Q: What is the starting design, and how does it sit on its target?

A: The target is a HicB family protein from Comamonadaceae, possibly just one domain of it.

Target sequence: MPAVHEAREIVVNVYYSQEARGFWAESPDLNGLAASGDTRAEVEQEARWAAETIYEYQGRGEPPNLVFRDAKISEE

Starting minibinder: QLSEDEWRAAIPMFRKMIDRYVARLRGRNPEVAEKIKDFFDELLDEGGGRMSAEEIQDAIDDFYSENSGPPEVFRFYIIAKGQLSALLN

Predicted starting complex, target first:
Amino acid sequence: MPAVHEAREIVVNVYYSQEARGFWAESPDLNGLAASGDTRAEVEQEARWAAETIYEYQGRGEPPNLVFRDAKISEE
Amino acid sequence: QLSEDEWRAAIPMFRKMIDRYVARLRGRNPEVAEKIKDFFDELLDEGGGRMSAEEIQDAIDDFYSENSGPPEVFRFYIIAKGQLSALLN
Repeated sequence: MPAVHEAREIVVNVYYSQEARGFWAESPDLNGLAASGDTRAEVEQEARWAAETIYEYQGRGEPPNLVFRDAKISEE
Repeated sequence: QLSEDEWRAAIPMFRKMIDRYVARLRGRNPEVAEKIKDFFDELLDEGGGRMSAEEIQDAIDDFYSENSGPPEVFRFYIIAKGQLSALLN
């Protein structure tokens, strides 16, 4: 089967925490992605930098587009 | 559990990400930034061949428990646990 080189989107879950007074992010699609920021725009920028860093370290070139969605953490 | 080789290979990525966070924090809360840097430097020295993944998680949990209050410590906790979780999977 030939390799498929489609760009894949990486879903990034963005959480707001009153305790942190800010945003943080993680991704079910990219292990190790973690970011924080004071604003939604800042946490999205940090997530992009984190994804680029992980891909660079893994030798995977440029990461695909990130898709940000608002998410809520329940207590487990 | 991380092997020593796996841990050593991950250190540059961990350091790059934490150093970025610490650099952003120094302008806002330098005392907390230095605590985080000191903890992370010790973790890398001790964790890199002597600690199980569970022990590293416990150390991060203990740091948070001992230093919680400032929002920046909570944000560090989330980032460190997230990055460590990736290595365990």

All structures and outcomes here come from computational prediction, not measurement. The binder's first helix lies against the target helix bearing Glu46, Trp49 and Tyr57. Its fourth helix runs from target Ala20 across the strands carrying Trp24 and Ser36. This design is the first baseline, and each mutant is compared with the baseline of the moment.

Q: Is the binder worse with phenylalanine in place of Tyr21?

A: No, it is predicted to bind better, and this mutant becomes the baseline. Either ring only grazes target Ser36, so the contacts don't explain the gain. Dropping the hydroxyl may suit the binder's own packing.

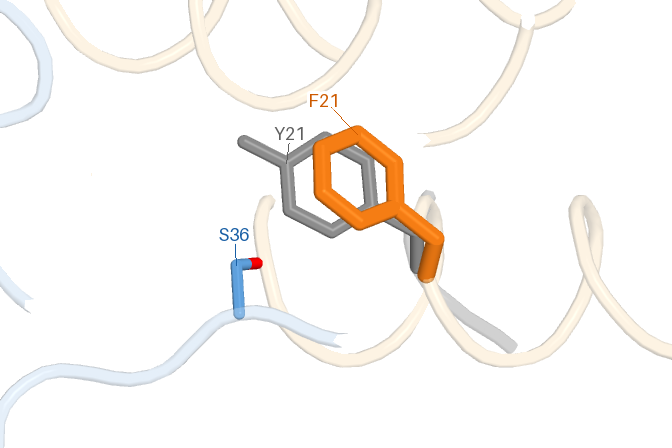
Phenylalanine in place of Tyr21 near target Ser36, with the old side chain gray, the new one orange and target residues blue. Only one of the repeated predictions is pictured each time, with dashes for its possible hydrogen bonds; the discussion ignores those that don't recur across predictions.

Q: Should leucine in place of Met13 go into affinity maturation?

A: It is optional: predicted binding is about the same, so the baseline stays. Leucine keeps methionine's contacts with target Ile54 and Tyr57 and adds Thr53, which binder Met17 stops touching. Binder Gln83 also meets target Gly32. Either hydrophobic side chain seems to suit this patch.

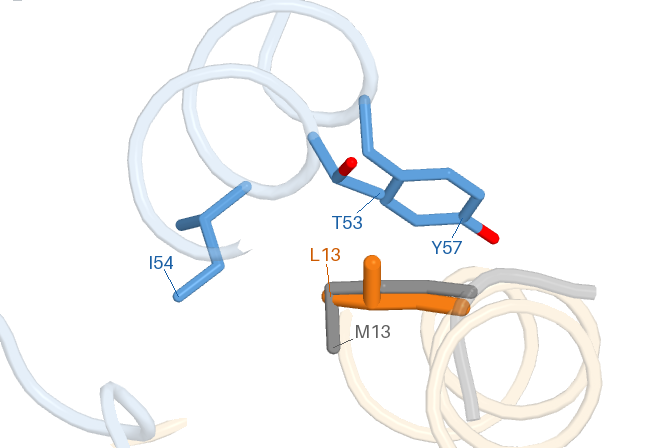
Leucine in place of Met13, with target Thr53, Ile54 and Tyr57.

Q: Is affinity gained or lost with tyrosine in place of Ala9, alanine in place of Arg20, leucine in place of Phe74 and tyrosine in place of Arg75?

A: Predicted affinity falls sharply, and no reliable pose emerges. In the baseline, binder Arg20 and Arg75 form salt bridges with target Glu46 and Asp38, while Phe74 rests on target Glu19 and Ala20. Removing both charges may matter, but no single substitution can be blamed.

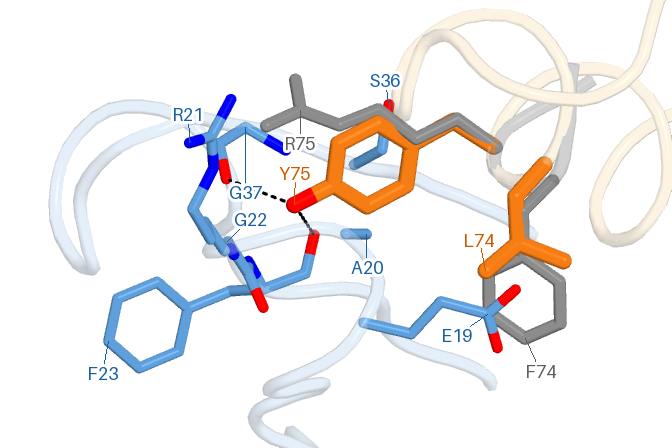
Tyrosine in place of Arg75 and leucine in place of Phe74, with target Glu19, Ala20, Arg21 and Ser36.

Q: Does alanine in place of Gly82 make a worse binder?

A: No, modelled binding improves, and alanine joins the baseline. Glycine hardly reaches target Gly32 and Ala34, whereas alanine settles against Gly32, though binder Ile79 loses target Ala35. The methyl group probably fills a small gap and steadies the helix.

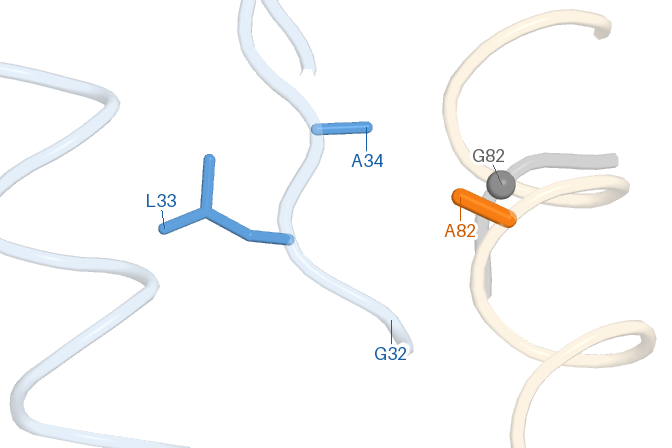
Alanine in place of Gly82, with target Gly32, Leu33 and Ala34.

Q: Is proline in place of Ser68 worth carrying forward?

A: No, it is predicted to undermine binding severely. Neither residue in this binder loop holds a lasting target contact, yet binder Ala82 loses target Gly32. Proline's constrained backbone may shift the fourth helix that follows.

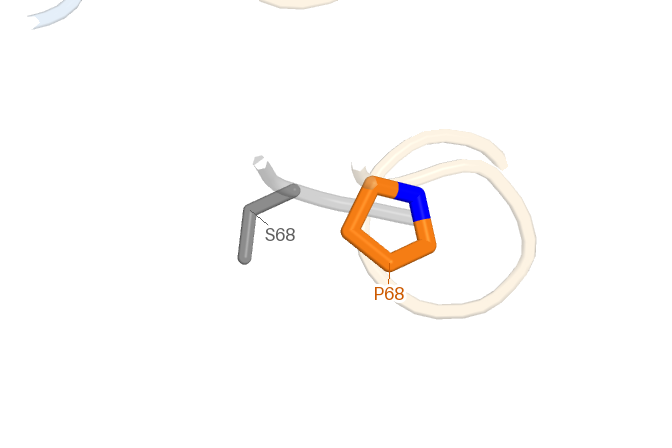
Proline in place of Ser68, with no target residue close enough to draw.

Q: What happens to affinity with tryptophan in place of Arg20, glutamine in place of Arg24 and Tyr64, and tryptophan in place of Gln83?

A: Computed affinity drops steeply. Binder Trp20 still touches target Trp49, but the arginines' salt bridges to target Glu42 and Glu46 vanish. So do hydrogen bonds to target Glu19 and the Ser36 and Gly32 backbones. Leaving the glutamates unpaired plausibly contributes, among several losses.

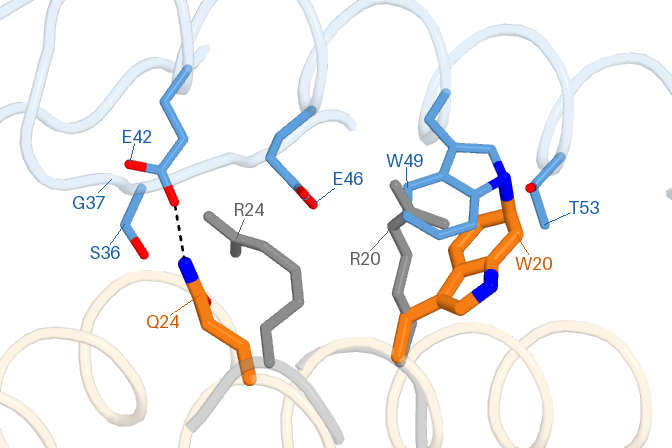
Glutamine in place of Arg24 and tryptophan in place of Arg20, with target Glu42, Glu46 and Trp49.

Q: Is binding weaker with methionine in place of Ile78?

A: Yes, it is predicted to be weaker. Both side chains lie against target Trp24, and binder Arg28 even adds packing with target Asp38. The contacts leave the loss unexplained, though flexible methionine may fit the ring less snugly.

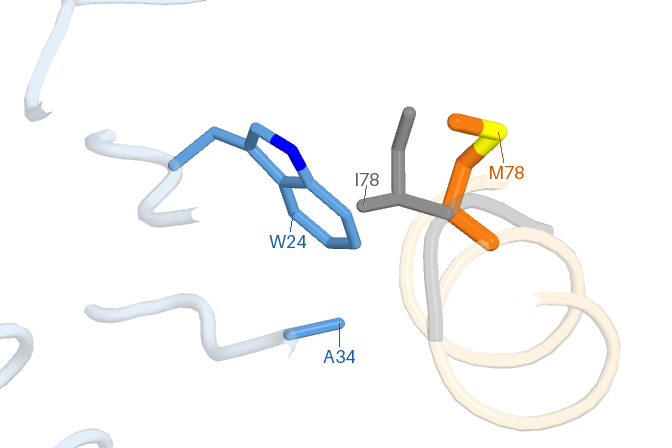
Methionine in place of Ile78, with target Trp24 and Ala34.

Q: Should maturation include tyrosine in place of Lys16, serine in place of Pro71, glutamate in place of Arg75 and tyrosine in place of Ile78?

A: No, expected binding is far worse, with no trustworthy pose. The original residues span both patches, from target Trp49 to Ala20 and Trp24. Binder Glu75 would put a negative charge near target Asp38, a plausible but unisolated cause.

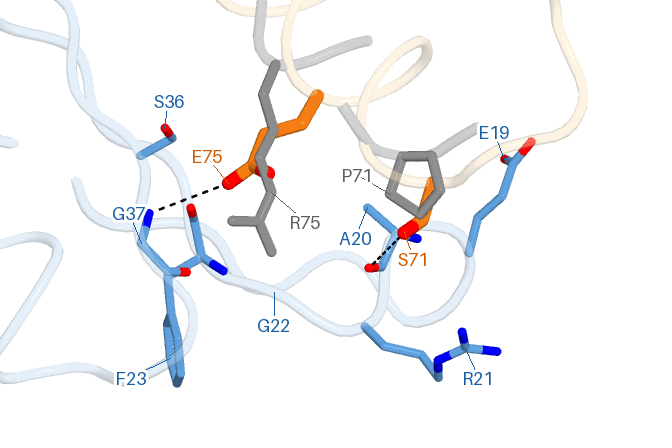
Glutamate in place of Arg75 and serine in place of Pro71, with target Ala20, Arg21 and Ser36.

Q: Does glutamine in place of Arg75 gain or lose affinity?

A: It loses a great deal in the prediction. Arginine hydrogen-bonds to the backbone of target Ala20 and Arg21 and pairs with Asp38. Glutamine gives these up, contacting only target Ser36, and binder Ala82 loses target Gly32. Arginine's reach and charge both appear important.

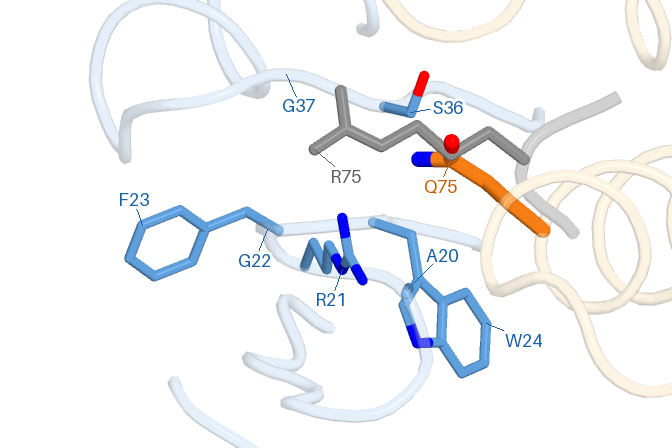
Glutamine in place of Arg75, with target Ala20, Arg21 and Ser36.

Q: Is the binder worse with valine in place of Ile78?

A: Yes, it is predicted to be far worse, and its placement becomes uncertain. Valine is one carbon smaller than the isoleucine resting on target Trp24. Together with the methionine result, this suggests both size and shape matter.

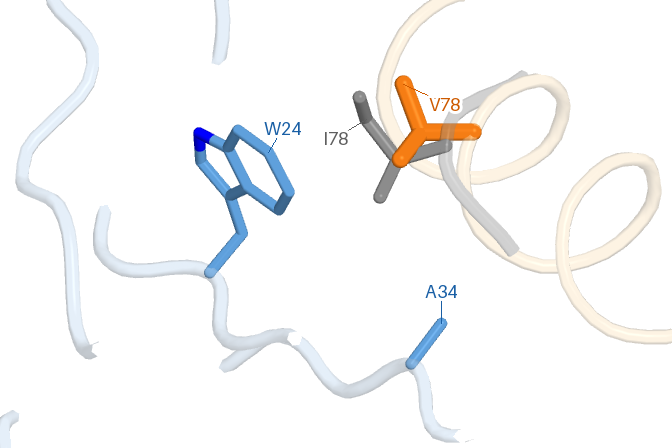
Valine in place of Ile78, with target Trp24 and Ala34.

Q: Should we keep valine in place of Lys16, asparagine in place of Tyr64, and tyrosine in place of both Ile78 and Ala82?

A: No, modelled binding declines. Binder Val16 retains target Trp49 but loses Thr53 and Tyr57, and binder Asn64 lacks the hydrogen bond to target Glu19. Both new tyrosines touch target Trp24, and Tyr82 reaches target Glu26, but the added contacts apparently fail to compensate.

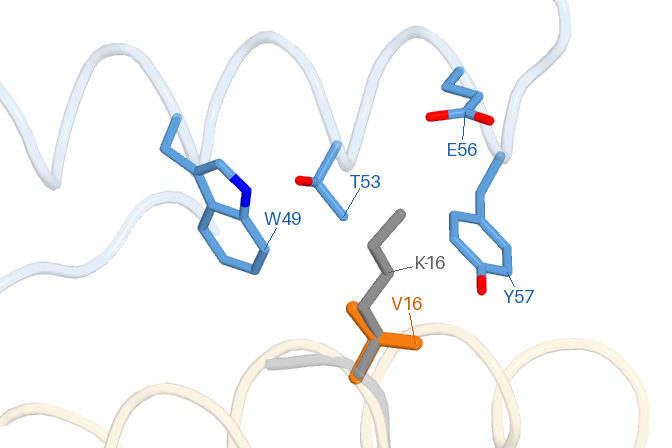
Valine in place of Lys16, with target Trp49, Thr53, Glu56 and Tyr57.

Q: How does affinity respond to leucine in place of Phe21 and Phe74, alanine in place of Arg75 and valine in place of Ile78?

A: It is predicted to fall. Binder Leu74 leaves target Glu19 and Ala20, Ala75 lacks arginine's polar bonds, and Val78 still meets target Trp24. The loss is milder than with valine alone, for no evident reason, so these effects do not simply add.

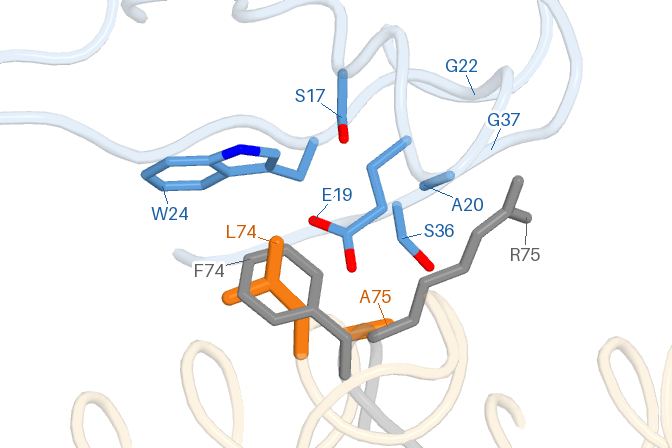
Alanine in place of Arg75 and leucine in place of Phe74, with target Glu19, Ala20, Trp24 and Ser36.

Q: Is binding poorer with phenylalanine in place of Met13, lysine in place of Arg28, alanine in place of Pro71 and tyrosine in place of Phe74?

A: Yes, computed binding is poorer. Each new residue keeps its predecessor's partners, including the salt bridge to target Asp38. However, binder Met17 loses target Ile54, and binder Gln83 loses its hydrogen bond to target Gly32. The cause is unclear.

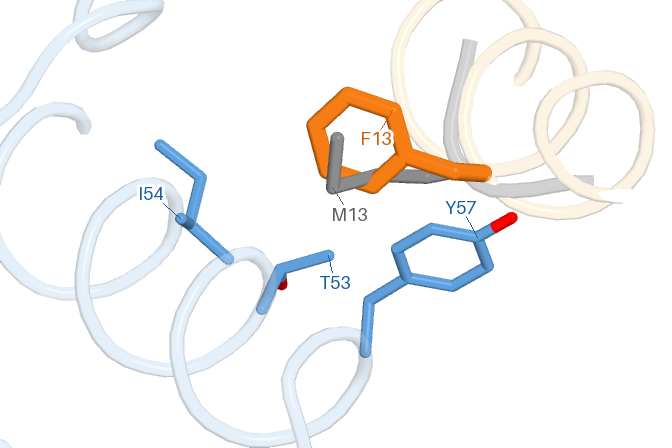
Phenylalanine in place of Met13, with target Thr53, Ile54 and Tyr57.

Q: Does leucine in place of Gln83 belong in the maturation round?

A: It is optional, with predicted binding essentially unchanged, and the baseline keeps glutamine. Leucine merely brushes target Gly32, where glutamine bonds to the backbone. That hydrogen bond seems dispensable.

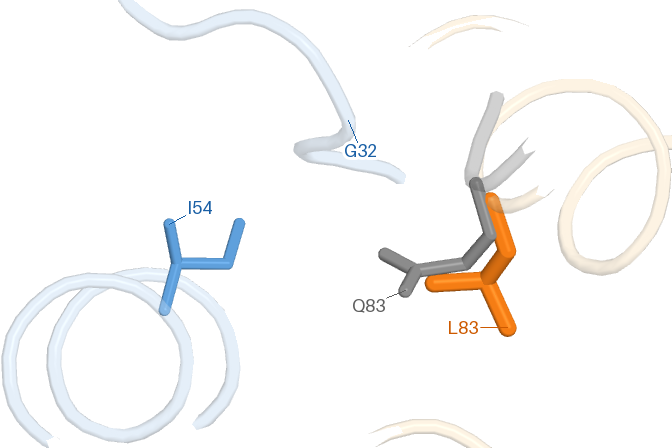
Leucine in place of Gln83, with target Gly32 and Ile54.

Q: Does aspartate in place of Pro71 raise or lower affinity?

A: It lowers predicted affinity drastically, leaving no dependable pose. Proline nestles against target Ala20 and Arg21. Aspartate may disturb that nonpolar contact and bring an unwelcome charge near target Glu19.

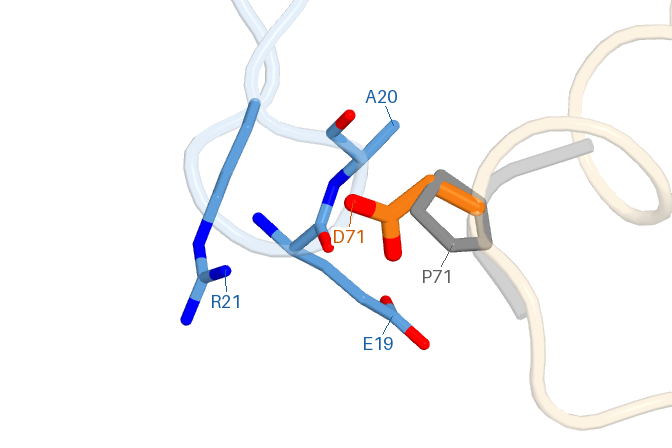
Aspartate in place of Pro71, with target Glu19, Ala20 and Arg21.

Q: Is the binder worse with tyrosine in place of Lys16, valine in place of Ile78, tyrosine in place of Ala82 and isoleucine in place of Gln83?

A: Yes, it is expected to bind much worse. Binder Tyr16 and Tyr82 hydrogen-bond to target Glu56 and Glu26, but Tyr16 loses target Trp49 and Tyr57. Binder Arg20 trades target Glu46 for Glu56, and binder Arg28 takes target Glu42 from Arg24. This suggests a shifted fit, and the mutant also carries the valine that fares badly alone.

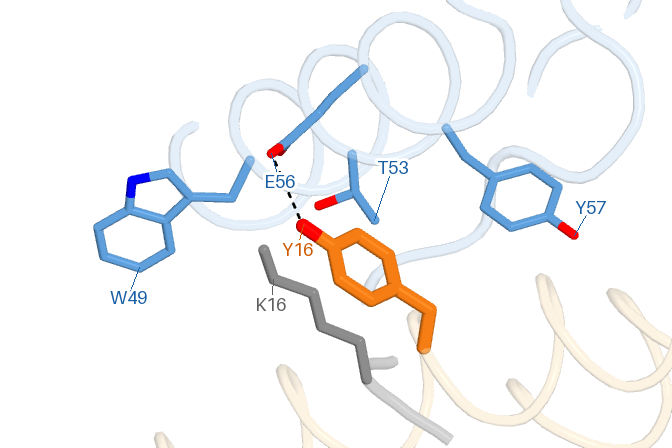
Tyrosine in place of Lys16, with target Trp49, Thr53, Glu56 and Tyr57.

Q: Should leucine in place of Pro12 go forward?

A: Yes, it is predicted to boost binding and enters the baseline. Both residues contact target Tyr57. Farther away, target Asn31 gains a hydrogen bond from binder Ser85 and loses its packing with binder Ala86. Leucine may cover the tyrosine ring better or make the first helix more regular.

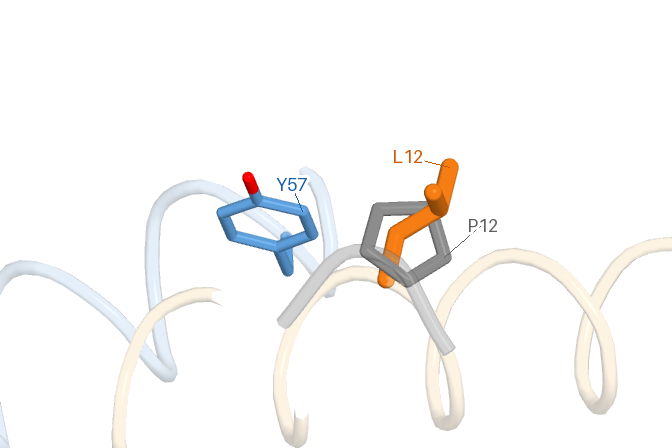
Leucine in place of Pro12, with target Tyr57.

Q: Does tyrosine in place of Phe74 gain or lose affinity?

A: Neither: modelled affinity is about level, so phenylalanine stays. Both rings rest on target Glu19 and Ala20, and the hydroxyl finds no evident new partner.

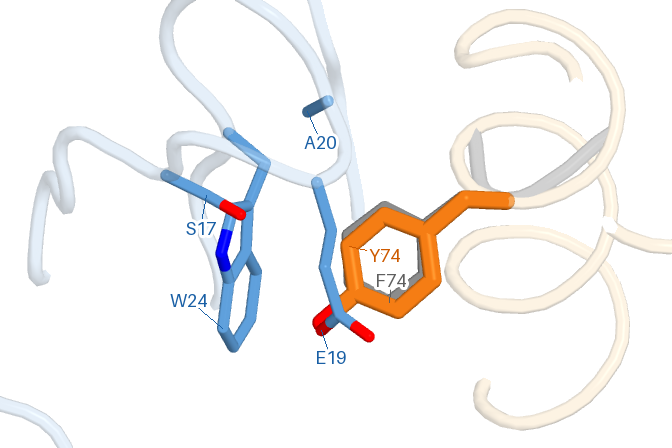
Tyrosine in place of Phe74, with target Glu19, Ala20 and Trp24.

Q: Is binding worse with leucine in place of Met13, valine in place of Met17, histidine in place of Arg20 and leucine in place of Ala86?

A: No, it is predicted to be better, and all four enter the baseline. Binder Leu13 keeps methionine's partners, while Val17 touches only target Trp49, giving up Ala50, Thr53 and Ile54. Binder His20 stays on Trp49 and replaces the salt bridge to target Glu46 with a hydrogen bond. Binder Leu86 presses on target Asn31 and Gly32, which alanine scarcely reaches. That packing may help, but the credit belongs to the set.

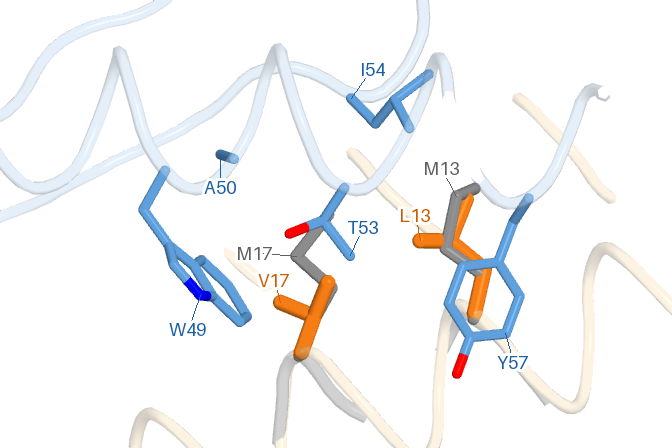
Leucine in place of Met13 and valine in place of Met17, with target Trp49, Thr53, Ile54 and Tyr57.

Q: Which design is best overall?

A: That last mutant, which is predicted to bind far better than the start and has a confidently modelled interface. It carries Leu12, Leu13, Val17, His20, Phe21, Ala82 and Leu86.

Final sequence: QLSEDEWRAAILLFRKVIDHFVARLRGRNPEVAEKIKDFFDELLDEGGGRMSAEEIQDAIDDFYSENSGPPEVFRFYIIAKAQLSLLLN

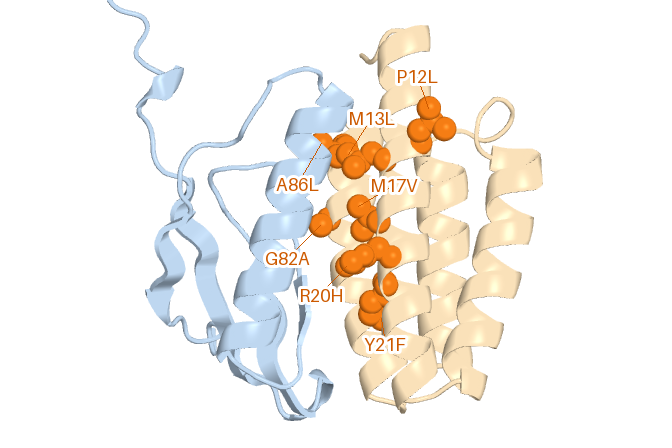
The final complex, with the target pale blue, the binder pale orange and side chains that differ from the start as orange spheres.

Q: What does this target want from a binder?

A: On the first helix, the predictions favor hydrophobic residues at binder positions 12, 13 and 17 against target Trp49, Thr53, Ile54 and Tyr57, with Lys16 alongside. Target Glu42, Glu46 and Asp38 appear to suit positive or hydrogen-bonding partners, supplied by binder His20, Arg24 and Arg28. Behind them, binder position 21 prefers phenylalanine to tyrosine.

On the fourth helix, they favor Pro71 and an aromatic ring at 74 against target Ala20, Arg75 linking the target's backbone and Asp38, and Ile78 on target Trp24. Alanine at 82 suits target Gly32, and leucine at 86 fits nearby, while 83 is more forgiving.

They disfavor proline at binder position 68, aspartate at 71, losing Arg75, and exchanging Ile78 for valine or methionine.